Substitutions in a minibinder against an HNH domain-containing protein

The target was an HNH domain-containing protein from a marine sediment metagenome, possibly a single domain of it.

Target sequence: MAVVDVSRAEVWAVKRDKHDKVMSDLIRCRADWKCERCNCEYPPGRRGGLECSHFYGRSKQSTRHYPDNLSSFCTGCHMHLGKVARDKYEMFIRMELGPDRFDALVQRANTVYKITKAEKEERYQHYRAQFKYMERRRKEGAIGWLDFVAWD

Starting binder sequence: QQNRRAAPATAEERIAAFANELVTRAVRSGGSPELRAILRALLAQVRRRLRRRRHRSSSSSSSSSSRRERLRSLRRQLEQLLELDEQQQ

All structures and effects described here were predicted by a structural model and remain untested by experiment.

The first mutant combined E21M, A44F and R48G, and its predicted affinity fell far below that of the starting design, the initial reference. In the binder, Glu21 of helix 1 had formed a salt bridge with target Arg137. In helix 2, Ala44 had grazed target Glu122, while Arg48 had lain against target Trp151 and hydrogen-bonded to its backbone. The mutant could not be placed reliably, perhaps because methionine lacks the charge and glycine the reach for these contacts.

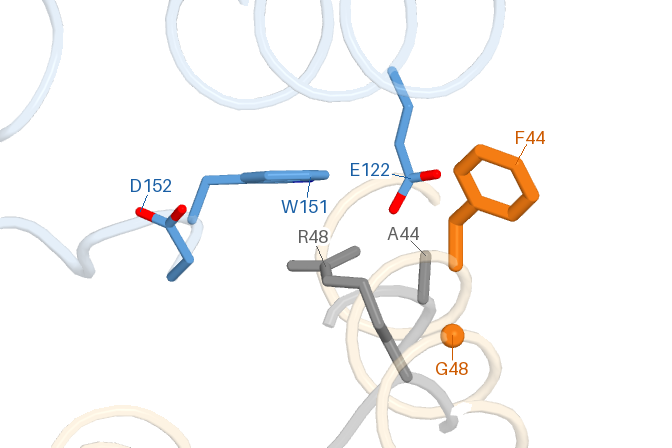
R48G and A44F near target Glu122, Trp151 and Asp152, with old side chains gray, new ones orange and target residues blue. Throughout, dashed lines are the polar contacts of just the one model drawn; the discussion ignores those that don't recur across predictions.

With Q2E, R4F and S32M, predicted binding was reduced. Arg4, in the binder's N-terminal loop, had paired with target Glu36 and Glu96, whereas phenylalanine only brushed target Trp145. Binder Glu2 found no lasting partner. Met32 packed against target Arg136, but this apparently did not offset the lost charge pairing.

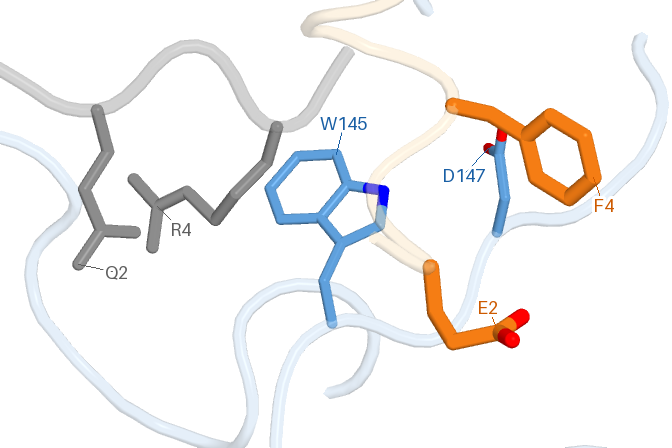
R4F and Q2E near target Trp145 and Asp147, with the old binder overlaid on the new pose.

Predicted affinity dropped sharply for F18K, R36Q and I38L. Binder Phe18 in helix 1 had rested on target Gln130 and Val149, and Ile38 in helix 2 on target Ala129 and Gln130; binder Arg36 had no stable contact. No dependable pose emerged. Burying a lysine charge beside a valine was a plausible cost.

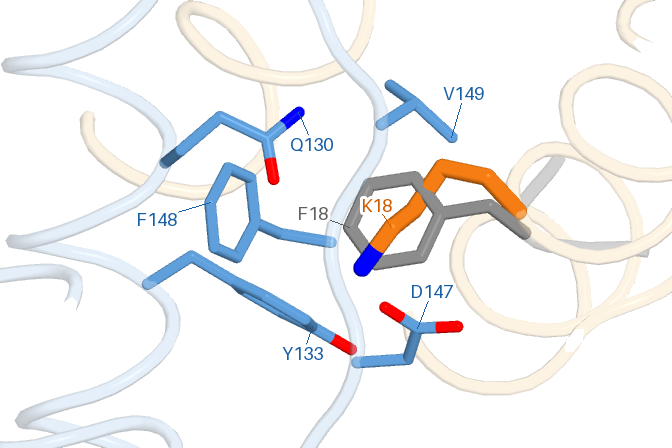
F18K near target Gln130, Tyr133 and Val149, with the mutant overlaid on the earlier pose.

R5A with R14K greatly reduced predicted binding. Binder Arg5 had formed salt bridges with target Glu36 and Glu96, hydrogen-bonded to Ser71 and the Leu70 backbone, and packed against Leu97 and Trp145. Alanine can supply little of this, which may explain why the model found no convincing complex. At binder position 14, lysine kept the positive charge that had sat near target Arg101.

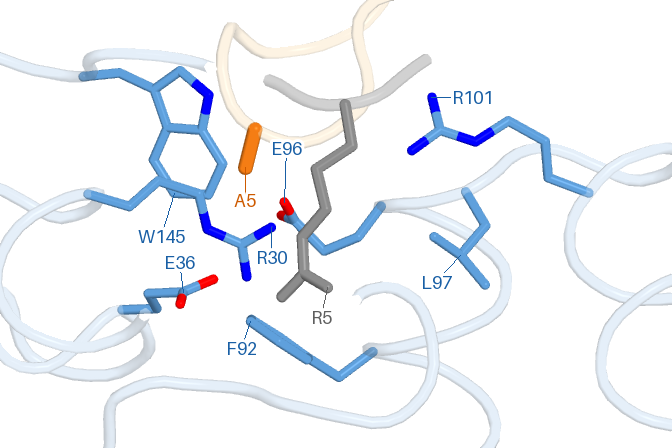
R5A among target Glu36, Glu96, Leu97 and Trp145.

Pairing R4F with E34W lowered predicted affinity steeply. Binder Glu34, in helix 2, had packed on target Lys132 and formed a salt bridge with Arg136, so both substitutions removed complementary charges. The placement became uncertain, as it had not in the earlier R4F mutant, which cast suspicion on the bulky, neutral tryptophan.

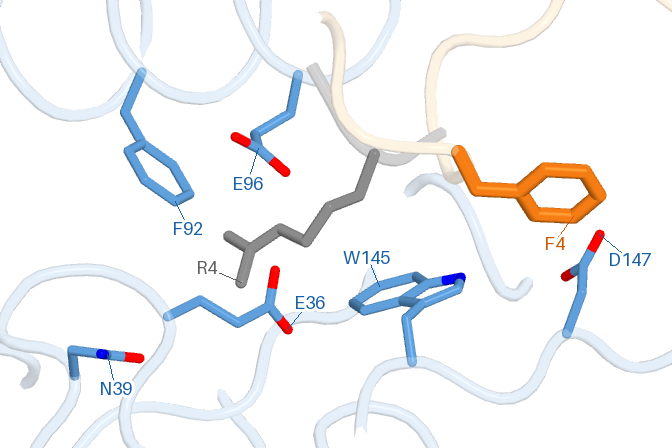
R4F near target Glu36, Glu96 and Trp145.

Predicted binding was much reduced by R5V, A44Y and Q45Y, and no reliable pose remained. Valine could not reproduce the polar network of binder Arg5. Binder Gln45 had hydrogen-bonded to the backbone of target Ala150 and Trp151, and adjacent tyrosines may have crowded that part of helix 2.

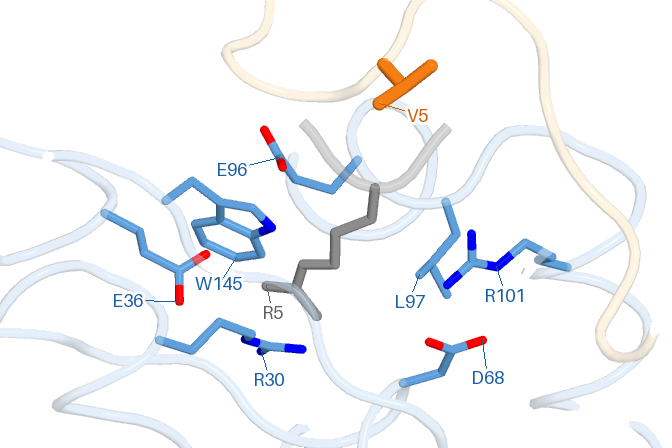
R5V near target Glu36, Glu96 and Trp145, with the mutant overlaid on the earlier pose.

The mutant carrying R5W and Q87R showed a large fall in predicted affinity and no trustworthy placement. Binder Gln87, in helix 3, had made no persistent contact, leaving the loss of Arg5 as the likelier cause. Bulk alone seemed a poor replacement for a flexible, charged hydrogen-bond donor.

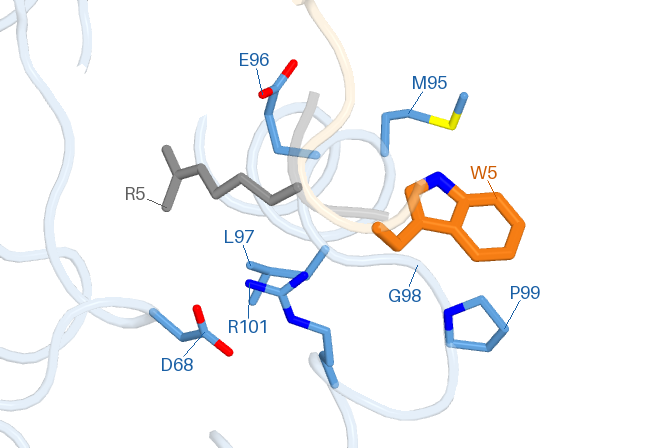
R5W near target Glu96, Leu97 and Arg101.

F18R, S32K and L42Q together reduced predicted binding severely, leaving the pose unresolved. Binder Phe18 and, more loosely, Leu42 had both touched target Val149, which polar replacements would cover poorly. Lysine at binder loop position 32 may also have been repelled by target Arg136.

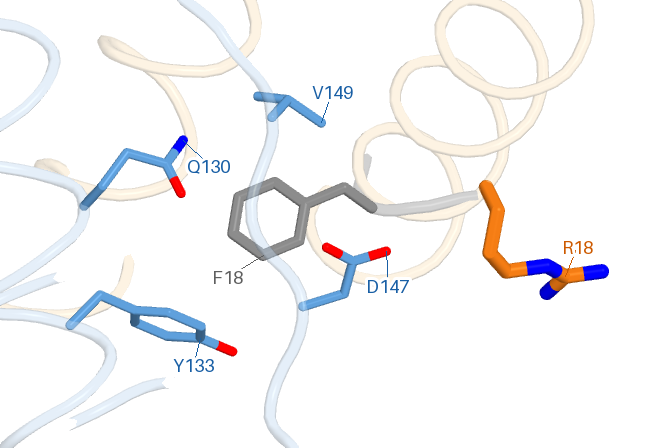
F18R near target Gln130, Tyr133 and Val149, with the mutant overlaid on the earlier pose.

For R14K, F18A and R25K, predicted affinity fell heavily, and the model could not settle on a complex. Alanine removed the ring of binder Phe18 without adding charge, hinting that hydrophobic bulk mattered there. Binder Arg25, in helix 1, had packed on and hydrogen-bonded to target Tyr133 while pairing with Glu140, a geometry that lysine might not match.

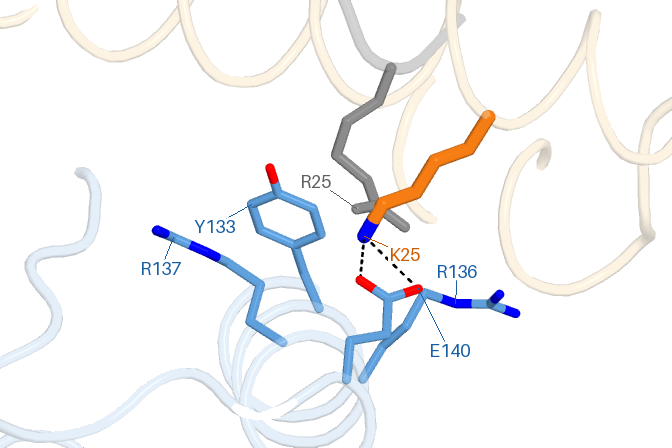
R25K near target Tyr133, Arg136, Arg137 and Glu140.

With A11S, S29E and A41Q, predicted binding was improved. Binder position 11 stayed out of contact. Unlike the serine it replaced, Glu29 in helix 1 reached the target, forming a salt bridge with Arg136 despite nearby Glu140. In helix 2, Ala41 had packed on target His126, and the longer glutamine extended to Gln125 and Ala129. Binder Leu35 also gained packing on target Arg136. Charge pairing and wider coverage may both have helped, and this mutant became the reference.

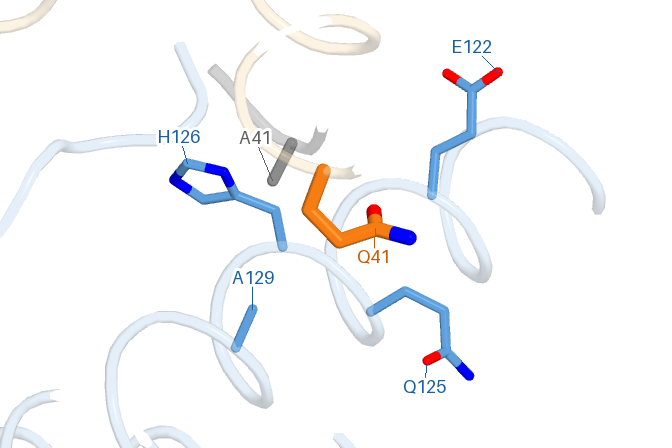
A41Q near target Gln125, His126 and Ala129.

Adding N3H, R14Y and R25Y caused a large drop in predicted affinity. Binder His3 remained marginal, Tyr14 gained packing on target Asp147, Phe148 and Val149, and Tyr25 hydrogen-bonded to target Arg136 and Glu140. However, the Arg25 salt bridge disappeared, binder Arg4 left target Trp145, and binder Glu21 left target Tyr133. With gains alongside losses, the contacts did not explain the size of the fall.

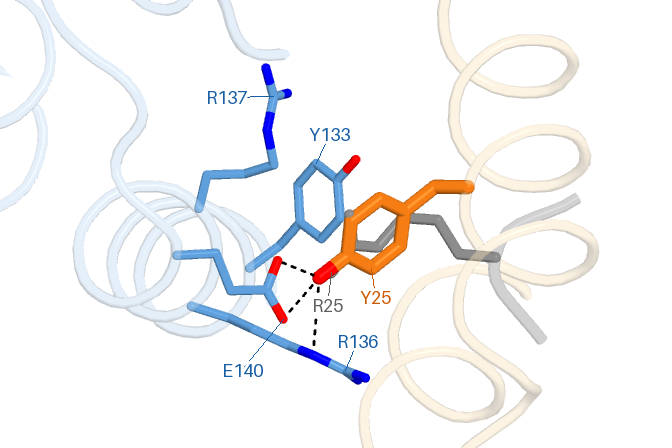
R25Y near target Tyr133, Arg136, Arg137 and Glu140.

R5E, I38W and Q45F left predicted binding far below the reference, without a credible pose. Glutamate at binder position 5 would face the acidic target Glu36 and Glu96. Tryptophan may have been too large where binder Ile38 met target Ala129 and Tyr133, and phenylalanine lacked the amide with which binder Gln45 could bond to the target backbone.

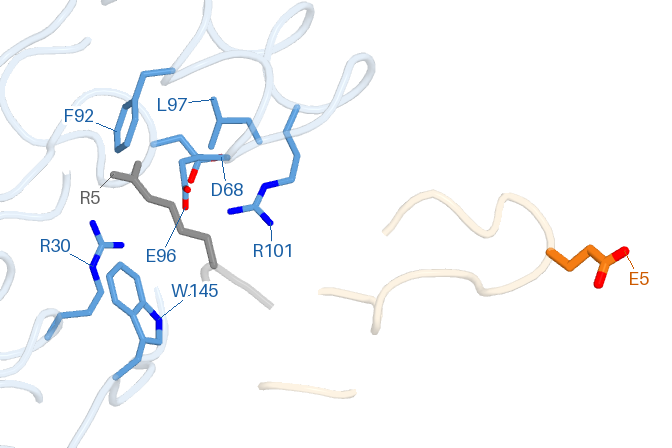
R5E near target Arg30, Glu96 and Trp145, with the mutant overlaid on the earlier pose.

Predicted affinity rose with I15T and I38V. In binder helix 1, Ile15 had only skimmed target Val149, but threonine packed against it. Binder Val38 kept target Ala129 and Tyr133 and added Gln130, while binder Phe18 exchanged Gln130 and Tyr133 for target Phe148. These smaller, still beta-branched side chains may have let the helices seat better. Both were carried into the new reference.

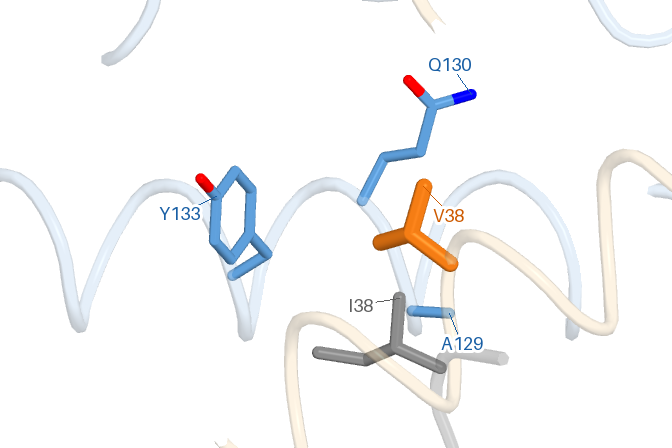
I38V near target Ala129, Gln130 and Tyr133.

The combination of N3L, R14Q and R25D reduced predicted binding. Binder Asn3 had hydrogen-bonded to the backbone of target Met95, whereas leucine made only glancing contacts. Binder Gln14 and Asp25 lost the arginines' packing on target Arg101 and Arg137, respectively. The binder shifted, and its Arg5 lost target Glu36 and Leu70, so relieving like-charge repulsion apparently did not compensate.

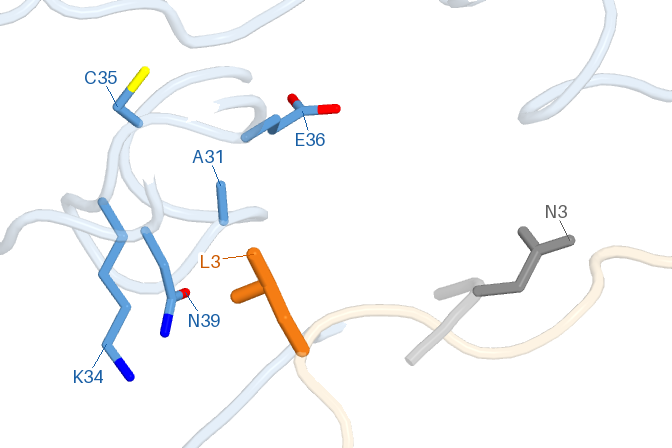
N3L near target Lys34, Cys35 and Glu36, with the old binder overlaid on the new pose.

Predicted binding was essentially unchanged by A9S and S58R. Neither binder loop position held a contact before or after, although binder Arg5 lost its salt bridge to target Glu96. The reference was retained.

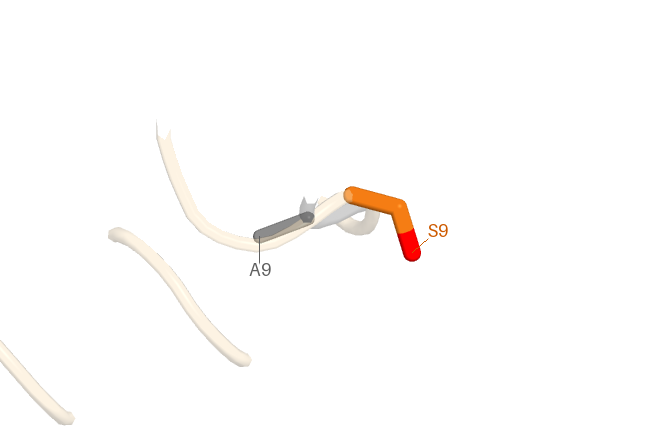
A9S, with no target residue close enough to be drawn.

With L35M and L42N, both in binder helix 2, predicted affinity fell. Methionine preserved the packing on target Tyr133, but asparagine only grazed target Val149, where leucine had packed. Binder Gln41 also lost target Gln125 and its hydrogen bond to the His126 backbone. The shorter, polar asparagine was the likelier cause, though it was not tested alone.

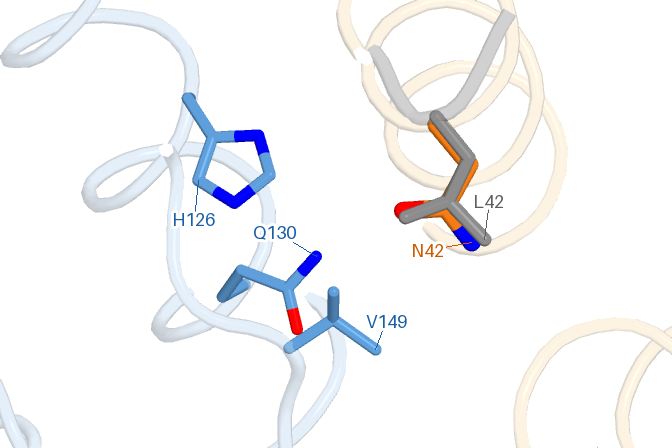
L42N near target His126, Gln130 and Val149.

The best design carried A11S, I15T, S29E, I38V and A41Q. Its predicted binding was greatly improved over the start, and its interface was modelled with confidence, although the salt bridge of binder Glu29 did not persist.

Final binder sequence: QQNRRAAPATSEERTAAFANELVTRAVREGGSPELRAVLRQLLAQVRRRLRRRRHRSSSSSSSSSSRRERLRSLRRQLEQLLELDEQQQ

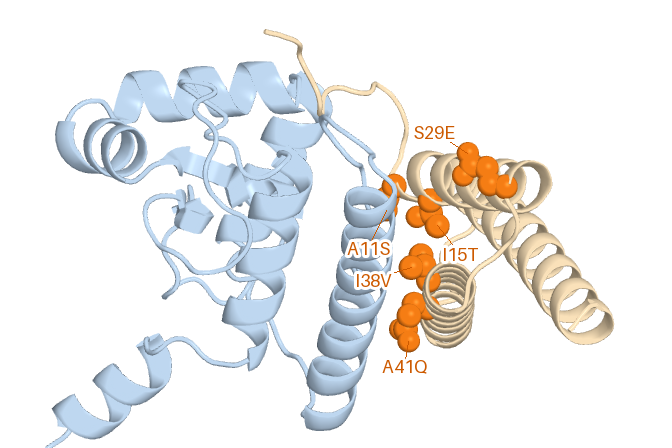
The final complex, with the target pale blue, the binder pale orange and side chains differing from the start as orange spheres.

Overall, the predictions favored an N-terminal loop anchored by binder Arg5 beside target Glu36 and Glu96, with Asn3 and Arg4 retained. Along the helices, they favored nonpolar Phe18 and Leu42 with a compact Thr15 around target Val149, and a small Val38 against target Ala129 and Tyr133. Binder Leu22, Arg25 and Leu35 also covered that tyrosine, and acidic Glu34 complemented target Arg136. Long polar side chains, binder Gln41, Gln45 and Arg48, suited the target backbone at His126, Ala150 and Trp151.

Since substitutions always came in groups, individual preferences remained inferences. The predictions argued against replacing binder Arg5, Phe18 or Arg25, putting polar residues at position 42, or introducing aromatic rings at positions 34, 38, 44 and 45.